The starting design was a 79-residue minibinder, modelled against CowN, an N2-fixation sustaining protein from Rhodobium. Structures and outcomes were all computed rather than measured, with each effect resting on how a predicted interface was rated.

Target sequence: MDRYVTFKGLDCDGDADRLIARLKELSGRGTGSRWEAYFTDKLAQNARMGQDHLFFVGAHVNTLRSFFEECDDADALELLDHLELNCC

Starting design: PSEREVERRVQELIDIVRQIPFEDVRAVLLHILERFRAAGLADNPEAVESLIHKLRRFAKYASPEIQRRMLAVIDQLAQ

This is the structural model for those sequences.
């Protein structure tokens, strides 16, 4: 196991998993329009590169914020802010 | 390390990270470093320790050469 528990017991990987699950749920509804194809491609690339969900969040914070703002998903925005502040 | 020394090491890390060719790895590491610097946290030991943990967590995605150079500077921060 190569992960560090670096944030005082914070479950950063779990929170990232939850954010990505929400991303996939909202993208599947077609609410993100061009965003659905974009994030599907980027998630596949991330997996091929052996990069985890926390890495994905850190690399795409601004586009993720734009997407969740477009969807008006306040809970996802709060979770993203938490990840950015505490985990990245 | 002193506040000034922390600031110097953070700048060294930024210079190294800017050389990373893969955009996503570069973006994550720059984001960590530039938020720390912008927040003015160099005089906060807890914030410095958090920075070290985050950098070590994500440095593994860089090439072995870049990772080695980063870890040398990170180790100086941890002194």
């Amino acid at each position: 196991m190569d992960r560090y528990v670096t944030f005082k017991g914070l479950d950063c990987d779990g929170d990232a998993d939850r954010l990505i699950a929400r991303l996939k749920e909202l993208s599947g509804r077609g609410t993100g329009s061009r965003w659905e194809a974009y994030f599907t491609d980027k998630l596949a690339q991330n997996a091929r590169m052996g990069q985890d969900h926390l890495f994905f969040v850190g690399a795409h914070v601004n586009t993720l914020r734009s997407f969740f703002e477009e969807c008006d998903d306040a809970d996802a925005l709060e979770l993203l802010d938490h990840l950015e502040l505490n985990c990245c | 390390p002193s506040e000034r020394e922390v600031e110097r090491r953070v700048q060294e890390l930024i210079d190294i990270v800017r050389q990373i060719p893969f955009e996503d790895v570069r973006a994550v590491l720059l984001h960590i470093l530039e938020r720390f610097r912008a927040a003015g946290l160099a005089d906060n030991p807890e914030a410095v320790e958090s920075l070290i943990h985050k950098l070590r967590r994500f440095a593994k995605y860089a090439s072995p050469e870049i990772q080695r150079r980063m870890l040398a500077v990170i180790d100086q921060l941890a002194q």

The binder faced the target with its second and third helices. Its Asp24, Val25, Val28, Phe58 and Tyr61 gathered around the target's Phe55, while Phe22 reached from a loop to the target's Met49. Binder residues His31, Ile32, Arg35 and Lys54 lay along the target's C-terminal stretch, from Glu84 to Cys88. The binder's Arg57 formed salt bridges with the target's Asp13 and Asp52, and its Glu46 paired with the target's Lys8. Each variant was built on the working design, the best found up to that point, and compared with it.

Logged S50V, K54R and F58S. Predicted affinity for the target worsened sharply, and the variant could not be placed with confidence. In the binder's third helix, Ser50 had grazed the target's Phe7, Lys54 had rested against Cys87 and Cys88, and Phe58 had covered Leu54 and Phe55. Serine has too little nonpolar surface to replace that ring, a plausible cause, although the three mutations could not be separated.

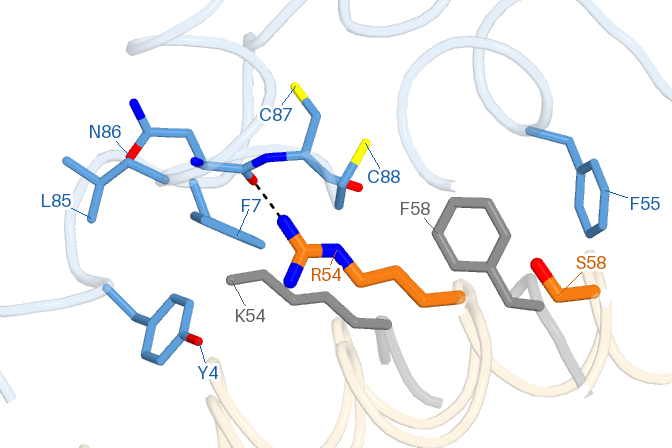
K54R and F58S near the target's Phe7, Phe55, Cys87 and Cys88, with old side chains in gray, new ones in orange and target residues in blue. In every panel, a dashed line is a polar contact in that particular model; a bond that most other predictions lack is treated as absent in the text.

The I32V, S50I, F58Y variant's modelled grip on the target was far looser than before. No reliable binding mode emerged. Valine shortened the side chain that had met the target's Cys88, and isoleucine added bulk near its Phe7. Tyrosine kept the ring at position 58 but brought a hydroxyl toward the target's nonpolar Leu54 and Phe55, where it may have lacked a partner.

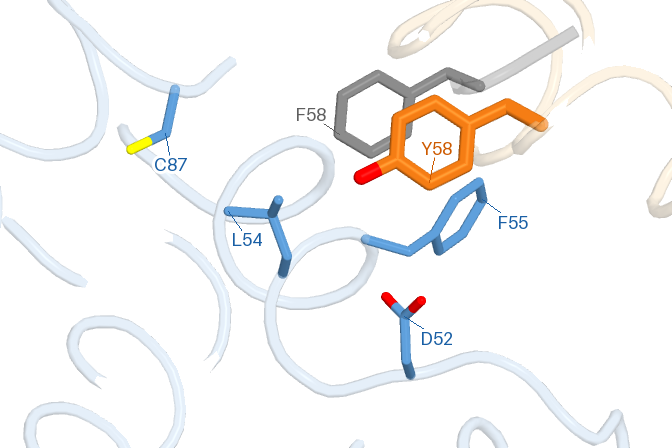
F58Y with the target's Asp52, Leu54, Phe55 and Cys87.

F22Y, I32M and Y61K together were predicted to strongly disfavor complex formation. Again the binder's position was uncertain. Tyr61, in the third helix, had lain against the target's Gln51 and Phe55 and hydrogen bonded to its Asp52. Lysine could in principle pair with that aspartate, but it offers no flat aromatic face. The changes beside the target's Met49 and Cys88 may also have contributed.

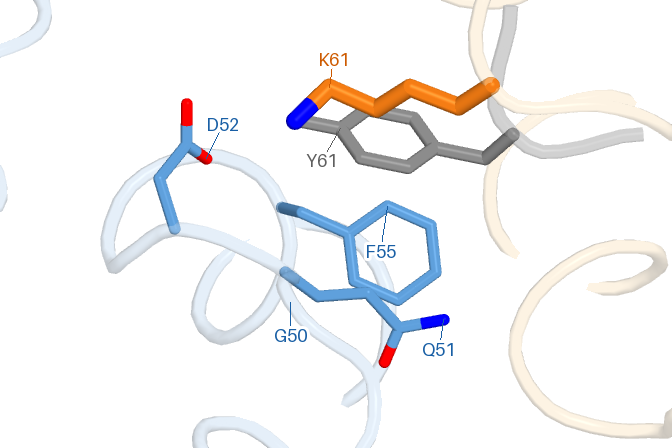
Y61K, with the variant laid onto the earlier design's pose, near the target's Gln51, Asp52 and Phe55.

The K60R variant looked, in the prediction, like a worse binder than the working design. Lys60, in the third helix, had only brushed the target's Asp2, and arginine made no consistent contact. The positive charge was preserved, and losing so faint a contact did not readily explain the decline.

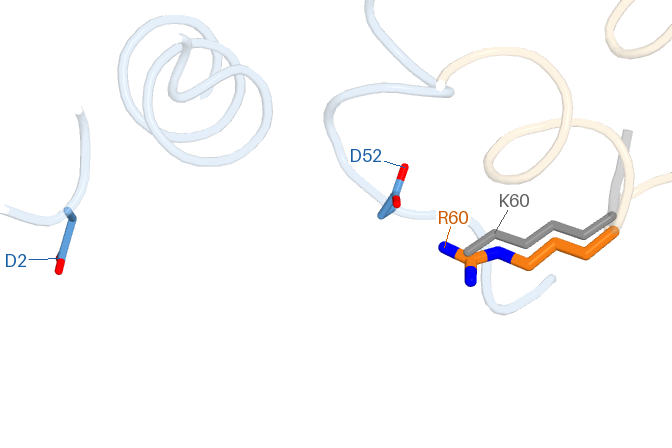
K60R with the target's Asp2 and Asp52.

Logged V25D, K54A and F58L. Computed affinity fell steeply, leaving no trustworthy pose. Aspartate put a charge where the second helix's Val25 had touched the target's Phe55. Alanine removed most of the chain that had met the target's Cys87 and Cys88, and leucine replaced the ring over its Leu54 and Phe55. Each mutation took away nonpolar surface, so any of them could have mattered.

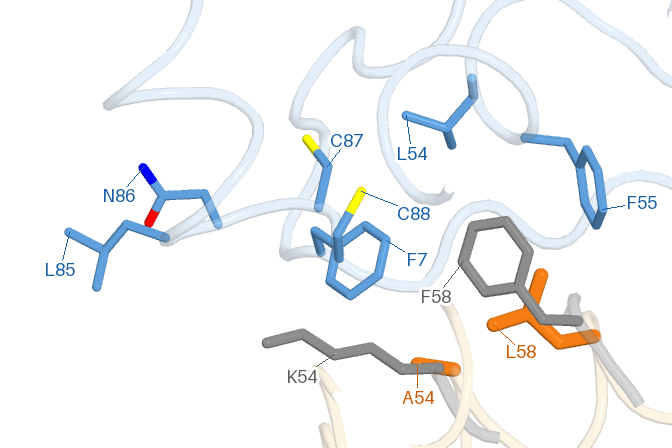
K54A and F58L, with the variant laid onto the earlier design's pose, near the target's Leu54, Phe55, Cys87 and Cys88.

The V25A variant's predicted grip was tighter than before. Alanine still touched the target's Phe55, and the binder's Phe22 gained contacts with the target's Gln51 and Phe55. Trimming the branched valine probably let the loop and the start of the second helix settle closer while keeping the spot nonpolar. V25A was carried forward in the new working design.

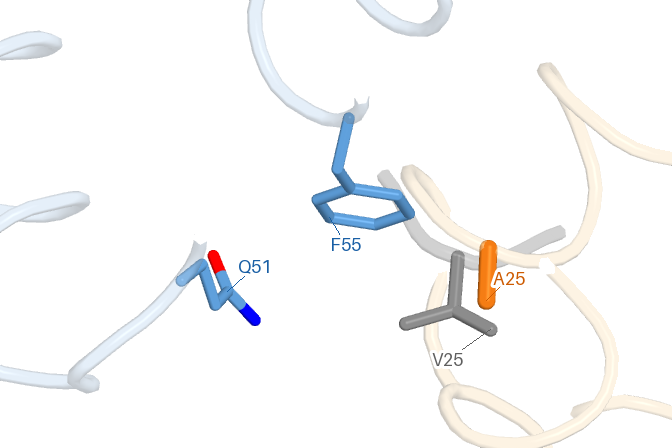
V25A with the target's Gln51 and Phe55.

E7R, V28A and I32P together were predicted to favor complex formation. In the second helix, Ala28 kept valine's contacts with the target's Phe55 and Ala59 but no longer reached Gly58, and Pro32 only skimmed Cys88, which isoleucine had pressed against. The binder's Asp24 gained a salt bridge with the target's Lys42 and its Ala27 met the target's Ala59, while its Phe22 lost touch with Phe55. Position 7, in the first helix, had no lasting target contact with either side chain.

Smaller side chains may have let the second helix reseat against the target. Proline usually disturbs a helix and might have altered its course, but no single mutation could be credited. All three were kept in the working design.

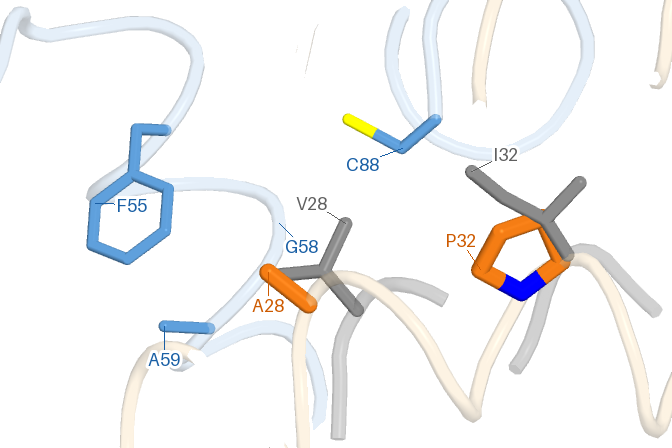
V28A and I32P with the target's Phe55, Gly58, Ala59 and Cys88.

The F58L variant looked like a far worse binder than the working design in the model. With this mutation alone, the complex no longer had a dependable arrangement. Leucine is hydrophobic too, so the patch formed by the target's Leu54 and Phe55 appeared to need more than a greasy neighbor. The size and flat shape of phenylalanine probably mattered.

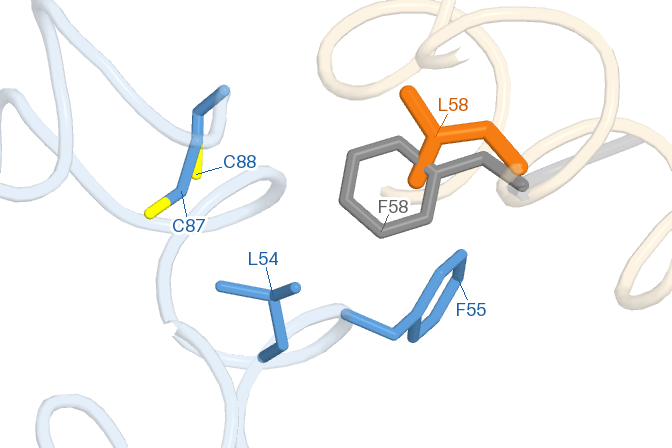
F58L, with the variant laid onto the earlier design's pose, near the target's Leu54, Phe55, Cys87 and Cys88.

Logged F22M, D24E and K54M. Predicted affinity worsened greatly, and the binder shifted on the target. Met22 kept the contact with the target's Met49 but lost Gln51. Glu24 preserved the salt bridge to the target's Lys42 and still touched Ala59 and His60, but gave up aspartate's contact with Phe55 and its hydrogen bond to His60. Met54 only grazed the target's Cys87, and the binder's Ala25 came away from Phe55. Keeping the charge pair was evidently not enough when the fit around it loosened.

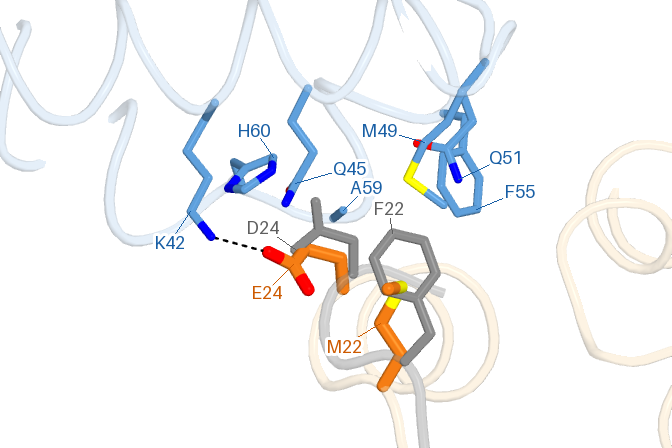
D24E and F22M with the target's Lys42, Met49, Gln51, Phe55, Ala59 and His60.

The F22L variant's computed grip was looser than before. Phenylalanine had spanned the target's Met49 and Gln51, whereas leucine made only glancing contact with Met49. The binder's Asp24 and Ala25 also lost the target's Phe55. This suggested that the loop's ring helped seat the start of the second helix, in addition to making its own contacts.

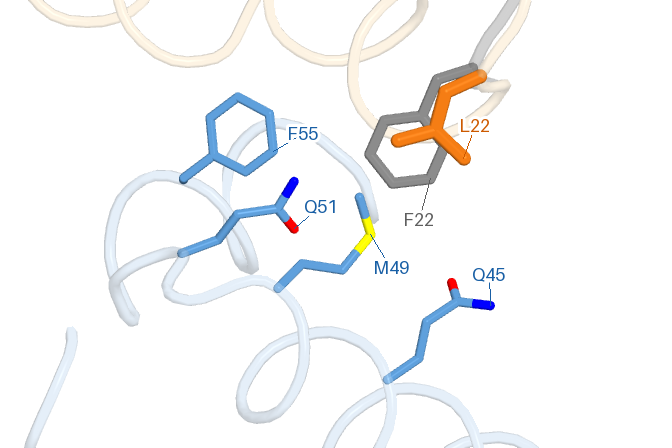
F22L with the target's Gln45, Met49, Gln51 and Phe55.

K54F was predicted to strongly disfavor complex formation. The model could not settle on a placement for the binder. Lysine had laid its long, flexible chain against the target's Cys87 and Cys88, with a charged tip able to remain in water. A rigid, uncharged ring may have fitted this site poorly, though without a pose the cause stayed uncertain.

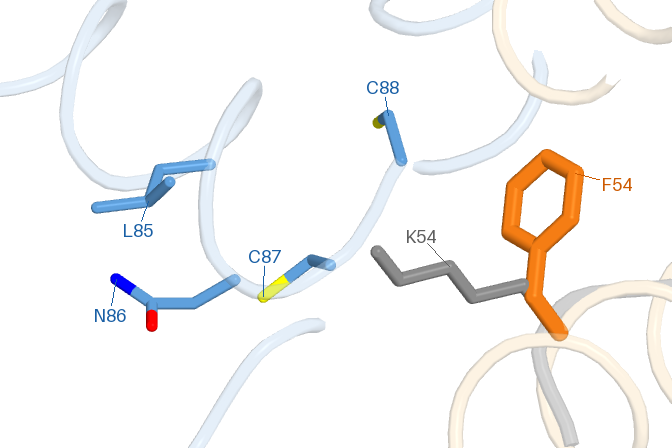
K54F, with the variant laid onto the earlier design's pose, near the target's Leu85, Asn86, Cys87 and Cys88.

The Y61A variant was modelled as a much worse binder than the working design. Its docking was unresolved. Alanine removed both the ring that had lain against the target's Gln51 and Phe55 and the hydroxyl available to bond with Asp52. This single mutation marked Tyr61 as a likely anchor, without showing which part of it mattered more.

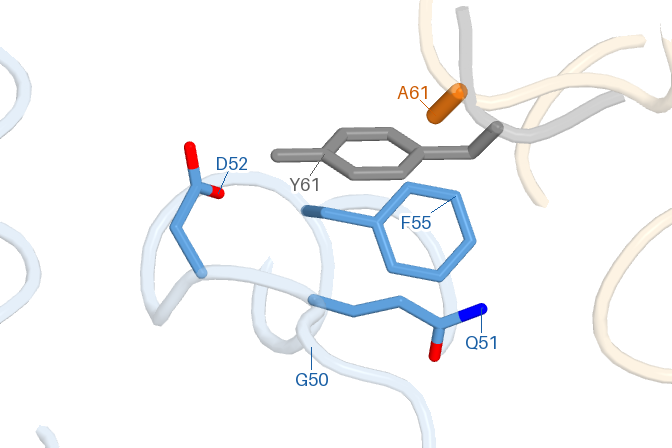
Y61A, with the variant laid onto the earlier design's pose, near the target's Gln51, Asp52 and Phe55.

Logged R9L, A28F and P32I. Expected affinity dropped a long way. Phe28 reached the target's Gly58 and Cys88 as well as Phe55 and Ala59, and the binder's Phe22 regained Phe55. However, the binder's Ala27 lost the target's Ala59, and its Lys54 lost Cys87. The restored Ile32 touched the target's Cys88 as lightly as proline had, and position 9, in the first helix, had no stable contact before or after. Added bulk may have propped the second helix away from its seat, although the mutations were not tested separately.

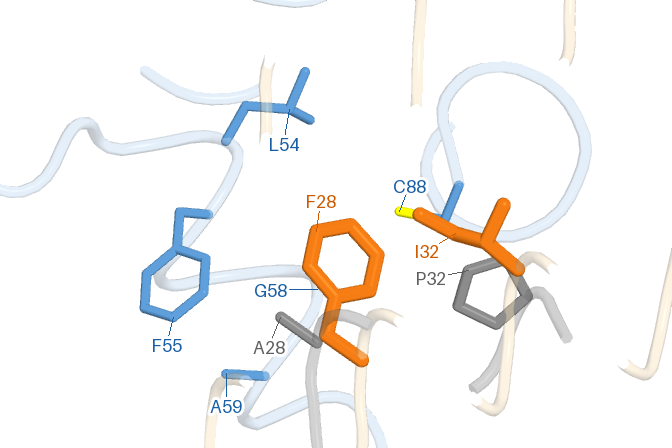
A28F and P32I with the target's Leu54, Phe55, Gly58, Ala59 and Cys88.

The A28V, F58Q, Y61F variant's predicted grip was much looser than before. No credible pose was found. Valine returned bulk beside the target's Phe55 and Ala59, glutamine put a polar amide over its Leu54 and Phe55, and Phe61 lacked the hydroxyl for its Asp52. Given the result for F58L alone, losing the Phe58 ring could have been enough, so the value of the Tyr61 hydroxyl remained open.

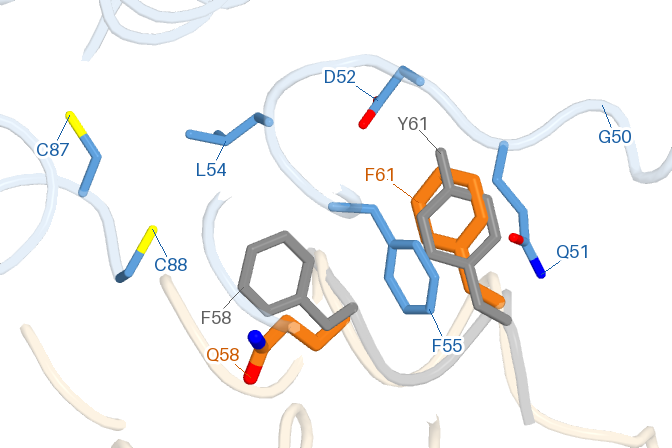
Y61F and F58Q, with the variant laid onto the earlier design's pose, near the target's Gln51, Asp52, Leu54 and Phe55.

F22W, D24S and F58M together were computed to weigh heavily against complex formation. Trp22 added the target's Phe55 to the contacts with Met49 and Gln51. Ser24 kept only Phe55, losing the Lys42 salt bridge and the links to Ala59 and His60, and Met58 left the target's Leu54 and Phe55 for Cys88. The binder's Arg57 lost its salt bridges to the target's Asp13 and Asp52 and touched Cys12 instead. Its Ala28 and Lys54 picked up the target's Gly58 and Asn86 respectively, while Ala27 lost Ala59. The new contacts apparently could not repay the loss of charge pairing and central aromatic packing.

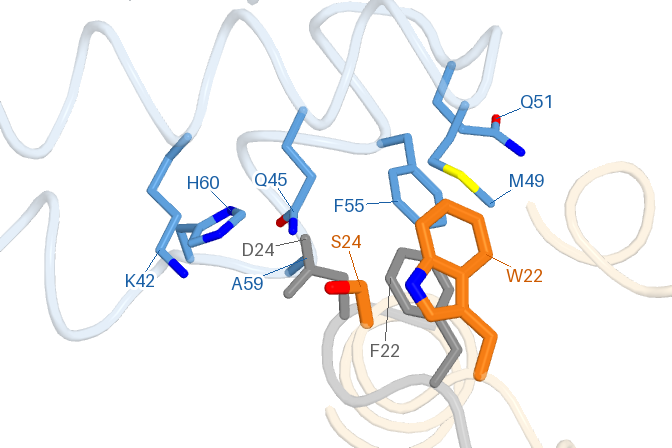
D24S and F22W with the target's Lys42, Met49, Gln51, Phe55, Ala59 and His60.

The A28L, H31L, F58W variant looked, by prediction, like a far worse binder than the working design. It had no well-defined position on the target. Leu31, in the second helix, could not make histidine's hydrogen bond to the target's Glu84. Leu28 and Trp58 both enlarged side chains bordering the target's Phe55, which may have crowded it.

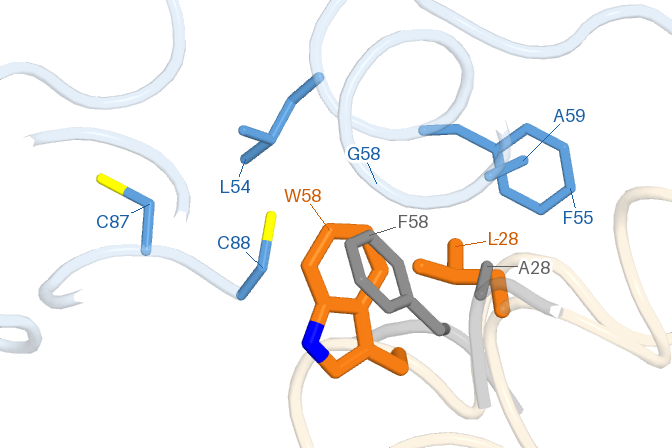
F58W and A28L with the target's Leu54, Phe55, Gly58, Ala59, Cys87 and Cys88.

The best design overall carried E7R, V25A, V28A and I32P. It was predicted to bind far better than the starting design, with a confidently modelled interface.

Final design: PSEREVRRRVQELIDIVRQIPFEDARAALLHPLERFRAAGLADNPEAVESLIHKLRRFAKYASPEIQRRMLAVIDQLAQ

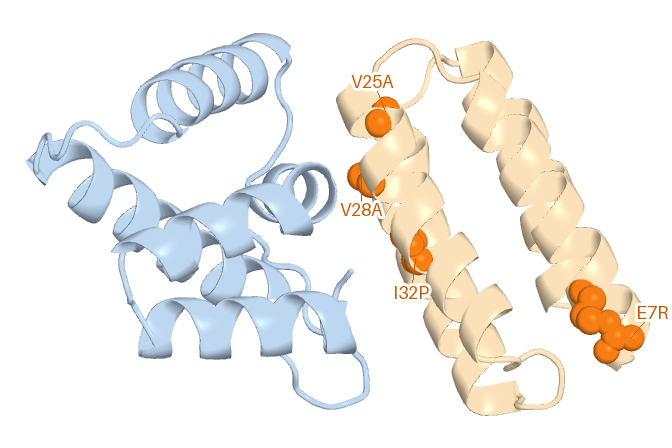
The whole final complex, with the target in pale blue, the binder in pale orange and the side chains that differ from the start as orange spheres.

The predictions favored a binder that surrounded the target's Phe55 with aromatic rings from one helix and small side chains from the other. The main rings were Phe58, over the target's Leu54 and Phe55, and Tyr61, against its Gln51 and Phe55 and bonded to Asp52. The loop's Phe22 covered the target's Met49 and Gln51. On the second helix, alanine was preferred to valine at position 25, while Ala28 and Pro32 were supported only as part of a group with Arg7.

Around this core, the favored design paired its Asp24 with the target's Lys42 and His60, and its Arg57 with the target's Asp13 and Asp52. Its His31 and Arg35 hydrogen bonded to the target's Glu84, the arginine through the backbone there and at Cys88, and its Lys54 lay along Cys87 and Cys88.

Single mutations argued against leucine at binder positions 22 or 58, phenylalanine at 54, arginine at 60 and alanine at 61. Less directly, combined mutations warned against bulk at 28, charge at 25, replacing Asp24 and any of the other substitutes tried for Phe58.